# Tuning a nanobody against a Telluria group response regulator

The nanobody covered a largely hydrophobic surface on a response regulator from the Telluria group, where a loop and a short strand run between helices and leave backbone groups open to hydrogen bonding.

Target sequence: METKSPWIAVVDDDAAICRALVRLLRSAGLSARAFPGGAAFLQAISEQHPCCVILDVHMPELTGLDVQARLATLAPEMGVILISGHPKPQEQFRALHQLPLAYLQKPVNDQLLLDAIAQVYPQGLLS

Starting nanobody: QVQLVETGGGSVQAGDSLTLSCAASERDLRFYSIGWYRQVPGKEREPVAALFLVDDLENYADSVEGRFTISRDNAKNTMYLRMSSLKPEDTAVYYCAAMASRPGGRPKLYWGQGTQVTVSS

Backbone model:
């Protein structure tokens, strides 16, 4: 009867941030999985796409902006929410080329993140 | 579907000000990332200014920072680009854009039809 539920990816090389965000999302009734970096995330979605990814900008090897640019081709239907501890104007400007759903500064406000997700994916769709 | 309509373009002289408007229908723009882009014939469309969802962070291209201001009026479901100290190099077609998705659908970057801004020296 139920098909696979939509899920949200969290991509951050800081394991504590991944744990906190997954816990937040699950406490709000959302399905979530964490990834420690962009390469692991891109490999994992080859079979199934999340409906939305929460994506850290500053990661080794592949930055969140690098991943965002690749998603524009590989999975243009996926919502992207960028997060950054130290937003810089040049990075924010680069993100505009693929206009994300949101660009949030760490520490991420719980309610603002959940509101951004709810606007794109009504709660009935994500539970 | 989001339908975006730009107005306010026109011909002005260098140093003048102009305000562009982008009215949205069917969906509430305050809950999506929104922005202004421009295109000069023969060049790729480039970002000018944006408002990111949730933190109201304004972002500007270097070439317009200090001269252009993006804002929104939630009661009218309308975004604005106030352009001051206009230069001939600001001449372009200006487009508003929104990143929106539907339940079960693809997120898409929706575009208005564009409004011409011409700045003579």
């Amino acid at each position: 009867m139920e098909t696979k539920s939509p899920w949200i990816a969290v991509v951050d090389d800081d394991a504590a941030i991944c744990r906190a965000l997954v816990r937040l999302l699950r406490s709000a009734g959302l399905s979530a999985r964490a990834f420690p970096g962009g390469a692991a995330f891109l490999q994992a979605i080859s079979e199934q796409h999340p409906c939305c990814v929460i994506l850290d900008v500053h990661m080794p090897e592949l930055t969140g902006l690098d991943v965002q640019a690749r998603l524009a081709t590989l999975a243009p239907e996926m919502g992207v929410i960028l997060i950054s501890g130290h937003p810089k104007p040049q990075e924010q400007f680069r993100a505009l080329h693929q206009l994300p759903l949101a660009y949030l500064q760490k520490p991420v406000n719980d309610q603002l993140l959940l509101d951004a997700i709810a606007q794109v994916y009504p709660q009935g769709l994500l539970s | 579907q989001v339908q975006l309509v730009e107005t306010g373009g026109g011909s002005v002289q260098a140093g003048d000000s102009l305000t562009l408007s982008c009215a949205a229908s069917e969906r509430d723009l305050r809950f999506y990332s929104i922005g202004w882009y421009r295109q000069v014939p023969g060049k790729e469309r480039e970002p000018v200014a944006a408002l990111f969802l949730v933190d109201d962070l304004e972002n500007y291209a270097d070439s317009v920072e200090g001269r252009f201001t993006i804002s929104r009026d939630n009661a009218k479901n309308t975004m604005y680009l106030r352009m001051s100290s206009l230069k001939p190099e600001d001449t372009a077609v200006y487009y508003c854009a929104a990143m929106a998705s539907r339940p079960g659908g693809r997120p898409k970057l929706y575009w208005g039809q564009g409004t011409q801004v011409t700045v003579s020296s």

All structures and binding effects here were computed, and none was measured. Each variant was made from the best design so far, called the template, and compared with it. Swaps always refer to nanobody residues.

## 1. Ser33Lys

Ser33 in CDR1 lay against target Leu99 and hydrogen-bonded to the backbone of Pro100 and Leu101. With lysine there, predicted affinity decreased, and the template stayed. No reliable binding pose emerged, perhaps because a long, charged side chain could not fit so close to the target backbone.

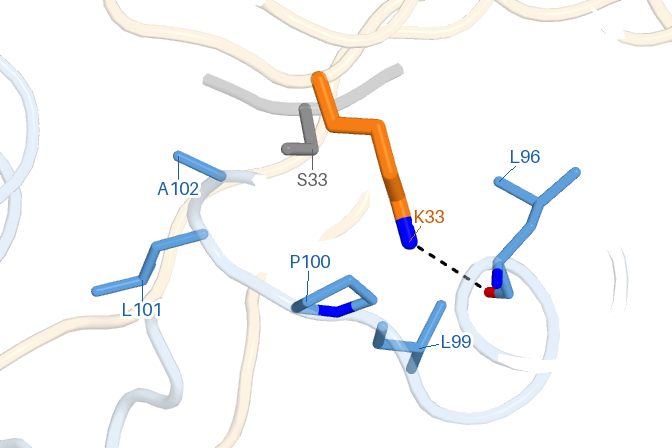
Ser33Lys, with the old side chain gray, the new one orange, and target residues including Leu99, Pro100 and Leu101 blue. Each close-up shows one of several predicted models, with close polar atoms joined by dashes; some don't hold up in repeat predictions, and the text doesn't count them.

## 2. Ile34Leu/Leu53Val/Asp55Asn

Leu53 contacted target Ala102 and Ala116, while Ile34 only grazed target Leu99, and Asp55 target Tyr103 and Leu104. The variant scored above the template and replaced it. Asn55 hydrogen-bonded to the backbone of target Tyr103, Val53 gave up the old packing, and Leu34 remained peripheral. Asparagine can donate a hydrogen bond where aspartate cannot, a plausible benefit, though these swaps were not separated.

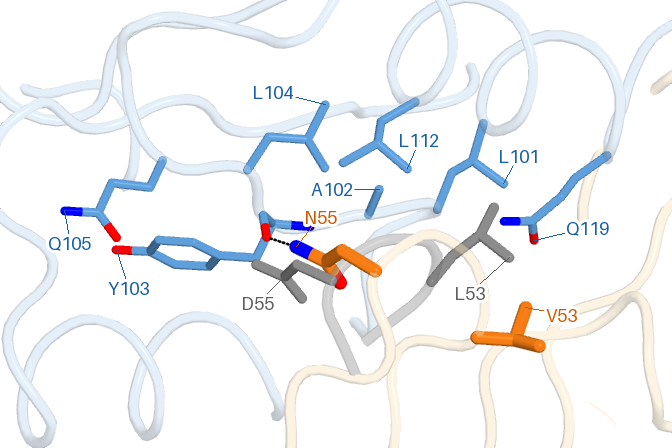
Asp55Asn and Leu53Val near target Ala102, Tyr103 and Gln119.

## 3. Phe52Arg/Ser101Asn/Pro107Ala

Phe52 sat among target Leu96, Leu99, Pro100, Ala102 and Tyr103. Ser101 and Pro107 both met target Val120, and the proline also reached target Glu77. This variant was expected to be a much weaker binder and was dropped. It could not be placed confidently. Burying arginine in a hydrophobic patch was one possible cause.

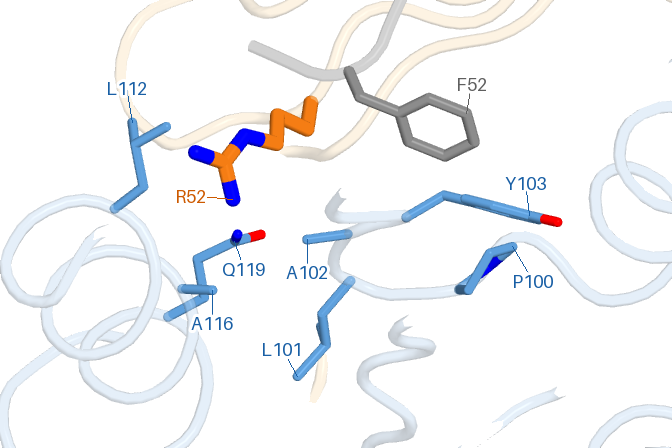
Phe52Arg beside target Pro100, Ala102 and Tyr103.

## 4. Ser33Asp/Gly35Asp/Asn59His

Ser33 bonded to the backbone of target Leu101, Gly35 brushed target Leu99, and Asn59 hydrogen-bonded to target Gln92 while touching Leu96. Predicted affinity decreased sharply, so none was kept. The complex had no dependable pose, possibly because two carboxylates near nonpolar surface would be costly to strip of water.

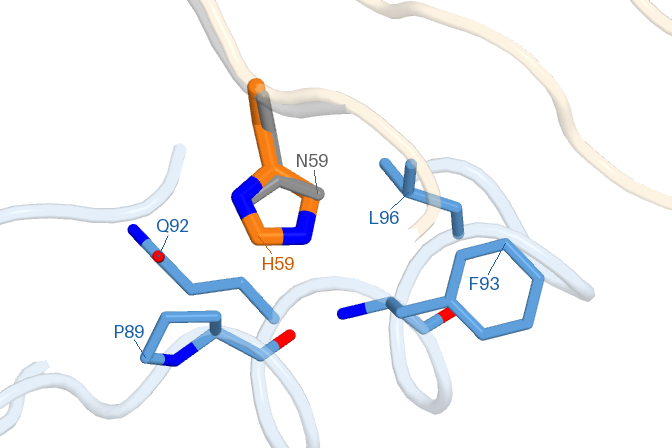
Asn59His, laid onto the template's pose, near target Gln92, Phe93 and Leu96.

## 5. Phe52Tyr

Phe52 in CDR2 covered the target patch around Leu96, Pro100 and Tyr103. Adding a hydroxyl was expected to help, and Tyr52 entered the template. The ring retained most of its partners but lost target Leu99, and Val54 lost target Leu112. No new hydrogen bond appeared, so the contacts did not explain the gain.

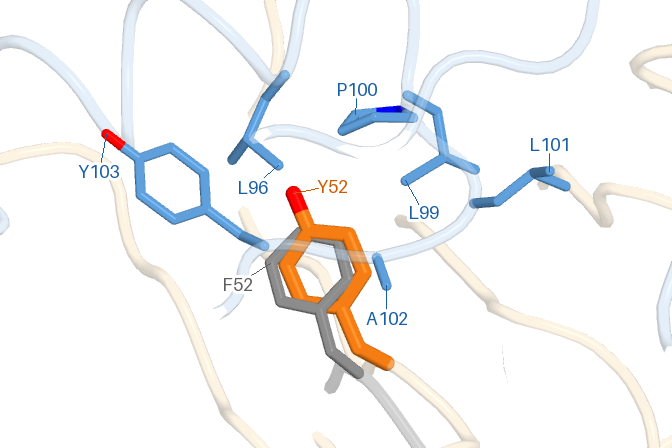
Phe52Tyr among target Leu96, Pro100, Ala102 and Tyr103.

## 6. Tyr52Phe/Val54Leu/Leu57Met

Tyr52 occupied that same patch, Val54 rested on target Asp115 and Ala116, and Leu57 skimmed target Gln92 and Tyr103. The combination scored below the template and was discarded. Leu54 added target Leu112 and Met57 leaned on target Gln92, but Phe52 lost target Ala102. Undoing the tyrosine swap may have outweighed the extra packing.

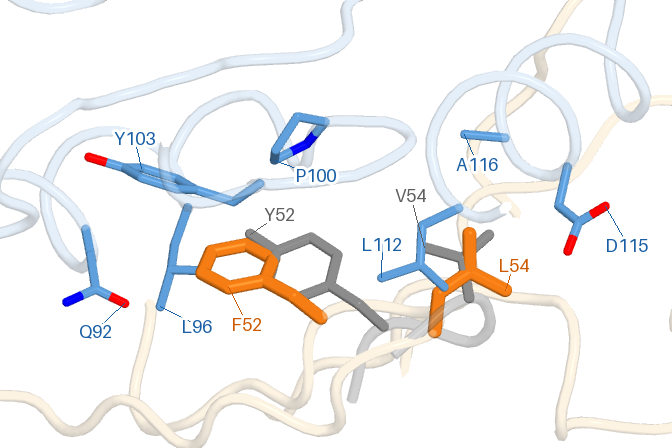
Tyr52Phe and Val54Leu with target Leu96, Tyr103, Leu112 and Ala116.

## 7. Tyr52Ile/Gly105Leu/Arg106Asp

Tyr52 lay against target Pro100 and its neighbours. In CDR3, Gly105 scarcely reached target Val120, and Arg106 contacted target Glu77. These swaps were expected to hurt badly and were not retained. With no trustworthy pose, the lost aromatic ring and repulsion from the target glutamate were only candidate explanations.

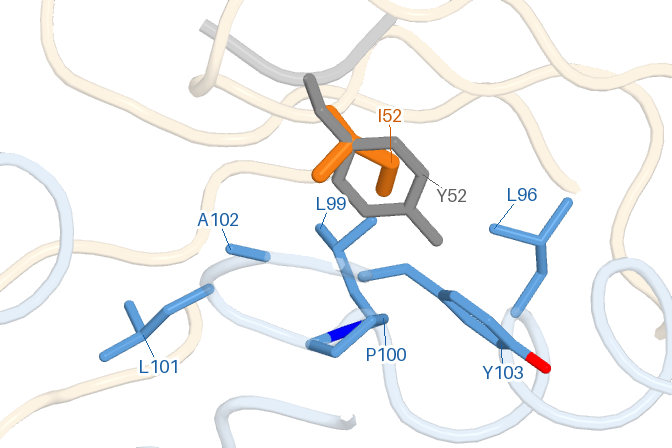
Tyr52Ile facing target Leu96, Pro100 and Tyr103.

## 8. Pro107Ala

Pro107 in CDR3 nestled against target Glu77, Met78, Gly79 and Val120. Predicted affinity increased greatly with alanine, giving a new template. Ala107 traded that packing for a backbone-to-backbone hydrogen bond with target Glu77. Proline lacks an amide hydrogen and restricts the chain, so alanine probably supplied a donor or let the loop settle better.

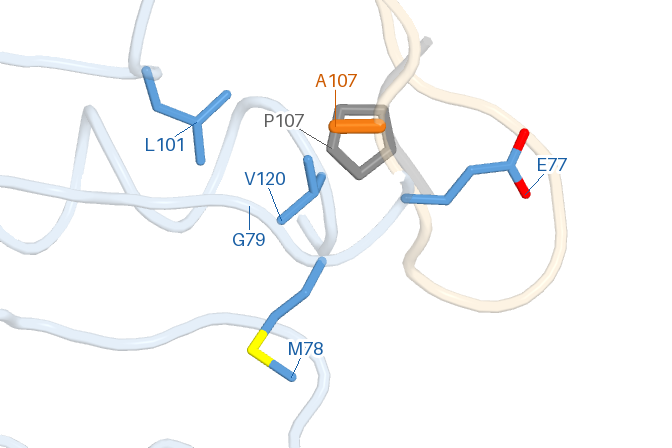
Pro107Ala beside target Glu77, Met78, Gly79 and Val120.

## 9. Tyr32Asn/Ser33Leu/Arg102Phe

Tyr32 grazed target Gln119, Ser33 bonded to the backbone of target Leu101, and Arg102 formed a salt bridge with target Glu77. The result was expected to be a weaker binder, leaving the template unchanged. Asn32 met target Leu101 and Leu33 met target Leu96, Leu99 and Pro100, but Phe102 found no steady partner. Arg106 and Ala107 also lost their bonds to target Glu77. The added packing apparently did not repay the lost polar interactions.

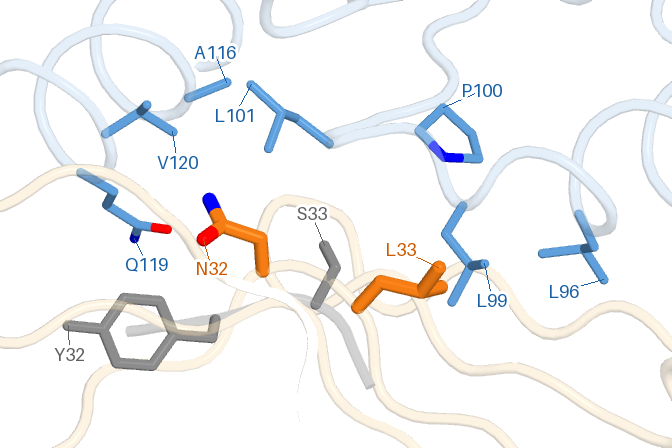
Ser33Leu and Tyr32Asn near target Leu96, Leu99, Pro100 and Leu101.

## 10. Ser33Ile/Tyr52Phe/Leu57Trp

Ser33 and Tyr52 engaged the target loop around Pro100, while Leu57 hardly touched target Gln92 and Tyr103. This variant scored far below the template and was set aside. Trp57 spread across target Pro87, Gln92, Tyr103 and Gln105, but the pose shifted, and binder positions 33 and 55 lost their hydrogen bonds to the target backbone. The extra bulk may have displaced the nanobody.

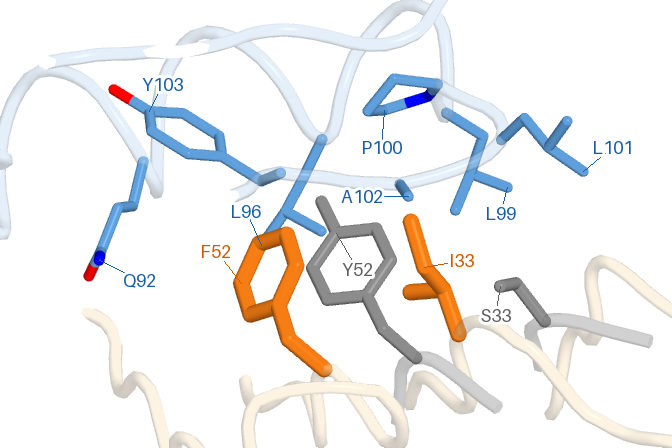
Tyr52Phe and Ser33Ile with target Gln92, Leu96, Pro100 and Tyr103.

## 11. Asn55Asp/Ser101Pro/Lys108Arg

Asn55 bonded to the backbone of target Tyr103. Ser101 lightly touched target Gln119 and Val120, as Lys108 did target Glu77. Predicted affinity decreased, and the template stood. Pro101 rested on target Gln119, but neither Asp55 nor Arg108 held a steady contact. That fitted a useful role for the asparagine's hydrogen bond without isolating it.

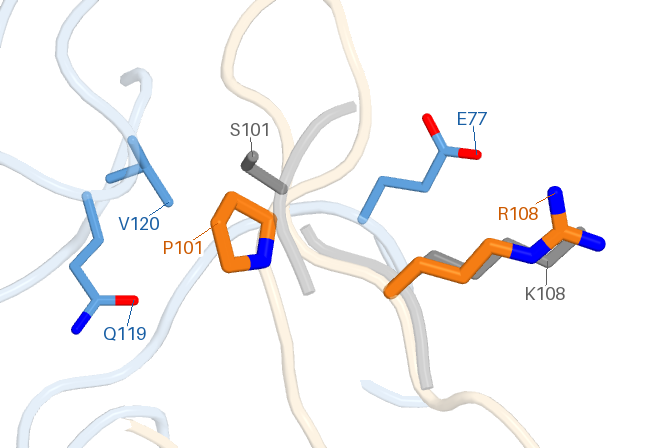
Ser101Pro and Lys108Arg near target Glu77, Gln119 and Val120.

## 12. Met99Trp

Met99 in CDR3 lay against target Leu99. Tryptophan on its own was expected to hurt considerably and was not adopted. It reached target Leu96 and Leu99 and bonded to the Pro100 backbone, but the nanobody moved. Ser33 lost its hydrogen bond, and Arg102 and Arg106 lost their salt bridges to target Glu77. In this template, the large ring seemingly fitted only at its neighbours' expense.

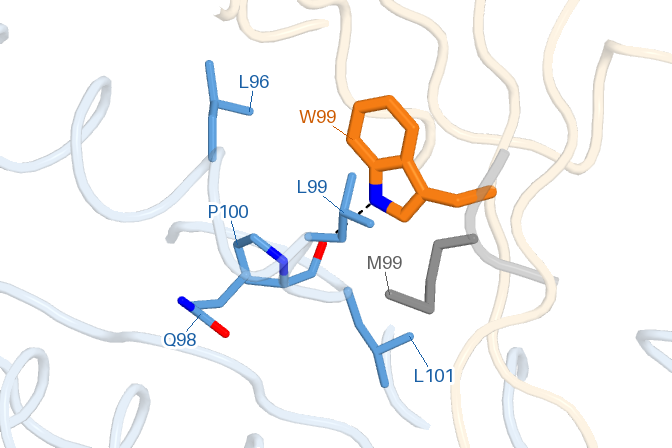
Met99Trp against target Leu96, Leu99 and Pro100.

## 13. Ser33Asn/Leu34Phe/Ser101Val

Ser33 held the backbone of target Leu101, whereas Leu34 merely brushed target Leu99, and Ser101 target Gln119 and Val120. The variant scored far below the template and went no further. Asn33 bonded to the backbone of target Pro100 and Leu101, Val101 met target Gln119, and Phe34 stayed marginal. These contacts did not account for the drop.

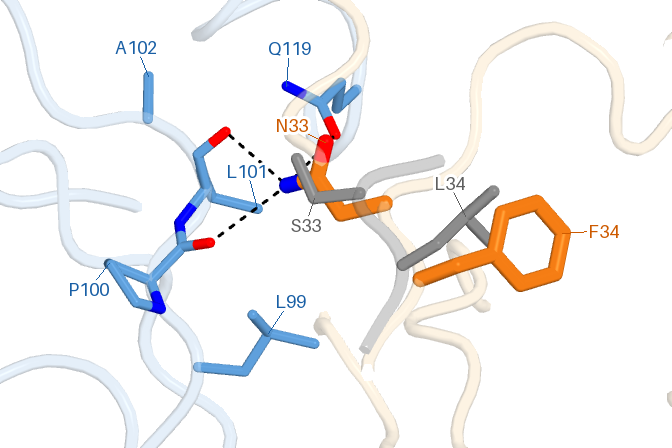
Ser33Asn and Leu34Phe beside target Leu99, Pro100 and Leu101.

## 14. Ser33Gln/Gly35Asn/Ala50Pro

Ser33 bonded to target Leu101, Gly35 skimmed target Leu99, and Ala50 sat on target Leu96. Replacing these small residues decreased predicted affinity steeply, so they stayed. No convincing pose was found. Larger amides may have crowded the interface, and proline could have distorted the nanobody's strand.

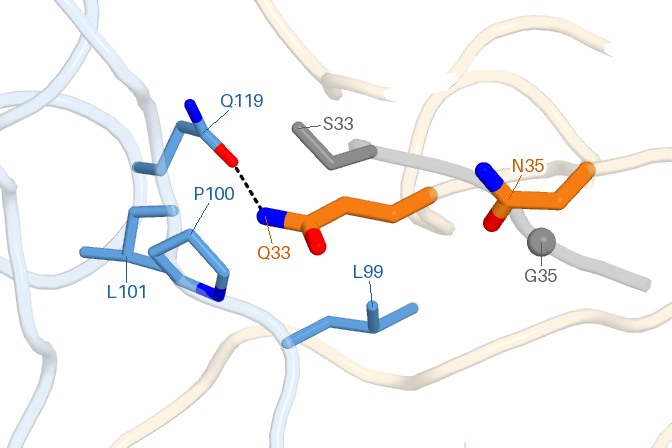
Ser33Gln and Gly35Asn near target Leu99, Pro100 and Leu101.

## 15. Arg102Asn/Arg106Ser/Ala107Ser

Both arginines formed salt bridges with target Glu77, and Ala107 bonded to its backbone. The variant was expected to be a weaker binder and was passed over. Ser107 kept the backbone bond and added another, Ser106 still touched the glutamate, and Asn102 barely did. Losing both salt bridges with little in return was the likely cost.

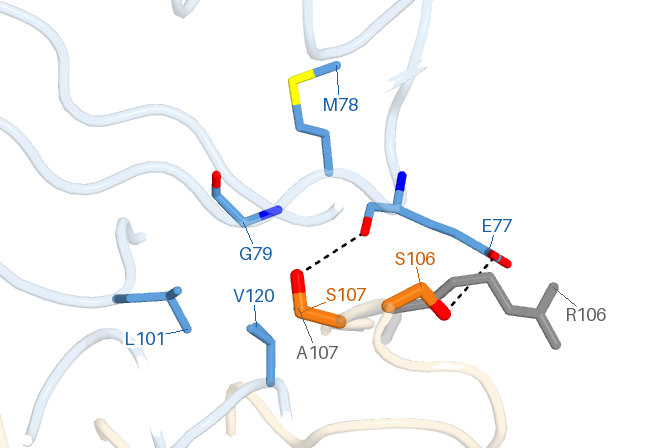
Ala107Ser and Arg106Ser by target Glu77, Met78 and Gly79.

## 16. Tyr32Lys/Met99Trp/Arg102Leu

Tyr32 grazed target Gln119, Met99 contacted target Leu99, and Arg102 paired with target Glu77. Together the swaps scored above the template, and all were carried forward.

Lys32 lay along target Leu101 and Val120 and hydrogen-bonded to the backbone of Ala116 and Ala118. Trp99 now covered target Glu77, Met78, Gly79, Leu99 and Leu101 and bonded to the Leu99 backbone, while Leu102 only brushed target Gln119. Since tryptophan alone had scored poorly, one or both companion swaps probably allowed it a better seat.

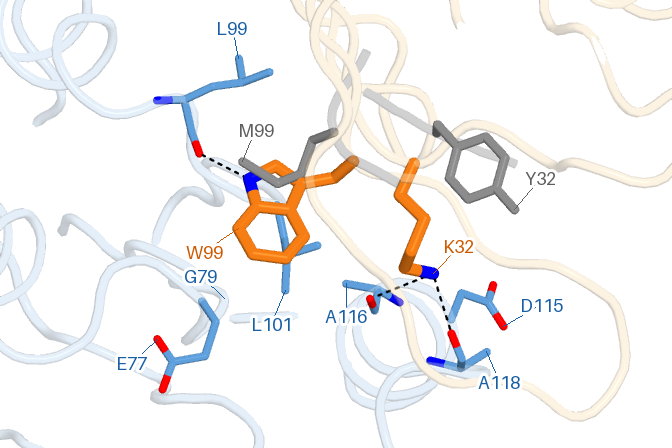
Met99Trp and Tyr32Lys with target Glu77, Leu99, Leu101, Ala116 and Ala118.

## 17. Lys32Ile/Tyr52Ala/Trp99Gly

Lys32 bonded to target Ala116 and Ala118, Tyr52 spanned target Pro100 through Tyr103, and Trp99 bridged the target's Glu77 and Leu99 loops. A large decrease in predicted affinity left the template in place. Ile32 touched target Leu101 and Gln119 without hydrogen bonds, Ala52 and Gly99 scarcely reached the target, and the pose moved. Removing both rings probably hollowed out the interface.

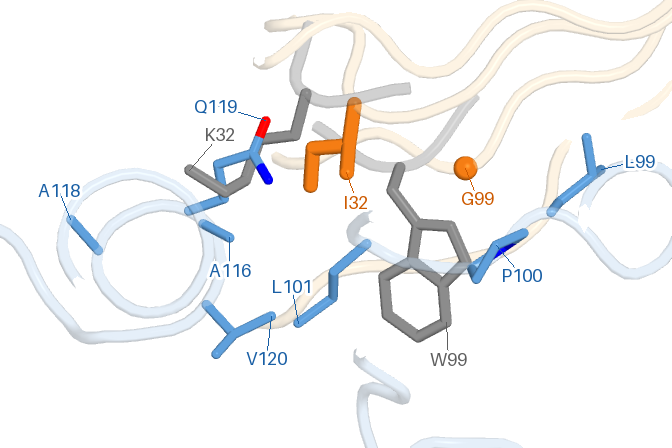
Lys32Ile and Trp99Gly near target Leu99, Leu101, Ala116 and Gln119.

## 18. Lys32Met

Lys32 ran across target Leu101 and Val120 to the backbone of Ala116 and Ala118. Methionine, similar in length but uncharged, was expected to hurt, so lysine remained. Met32 only grazed target Gln119, and neighbouring Ser33 rearranged its hydrogen bonds. This suggested that lysine's ammonium group mattered, plausibly by engaging free carbonyls at the end of the target helix.

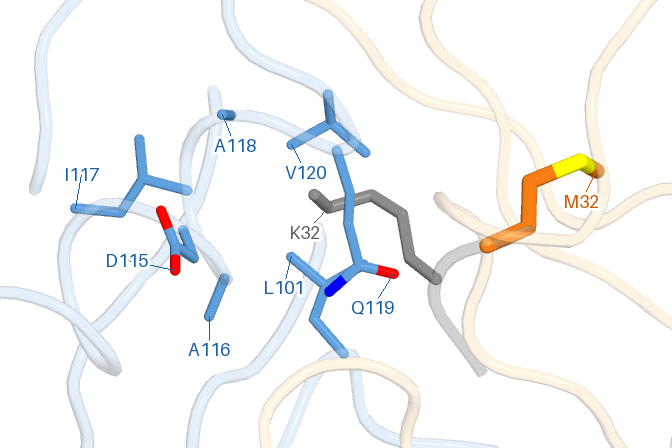
Lys32Met beside target Leu101, Ala116, Ala118 and Gln119.

## The final design and what the target wants

The best design was variant 16, which scored far above the start. It carried Tyr32Lys/Ile34Leu/Phe52Tyr/Leu53Val/Asp55Asn/Met99Trp/Arg102Leu/Pro107Ala.

Final nanobody: QVQLVETGGGSVQAGDSLTLSCAASERDLRFKSLGWYRQVPGKEREPVAALYVVNDLENYADSVEGRFTISRDNAKNTMYLRMSSLKPEDTAVYYCAAWASLPGGRAKLYWGQGTQVTVSS

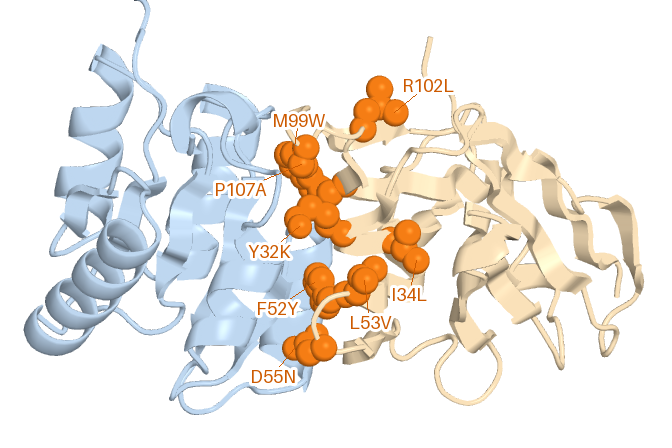
The final complex, with the target pale blue, the nanobody pale orange and side chains changed from the start as orange spheres.

The predictions favored hydrophobic packing combined with hydrogen bonds to the target backbone. In the confidently modelled final interface, aromatic Tyr52 and Trp99 covered the target's Leu99 to Tyr103 stretch, although tryptophan was favored only alongside Lys32 and Leu102. Binder Tyr37, Pro47, Ala50 and Ala61 covered target Phe93 and Leu96, and Val54 met the target helix at Leu112, Asp115 and Ala116.

For backbone bonding, the favored binder residues were lysine at 32, a small serine at 33, probably asparagine at 55, and alanine over proline at 107, whose target partner had moved from Glu77 to Gln119 by the end.

The predictions argued against enlarging Ser33, removing the ring at binder position 52, or giving up salt bridges to target Glu77 without compensation, though most of that evidence came from combined swaps. Extra bulk was disfavored when it shifted the pose and broke existing hydrogen bonds.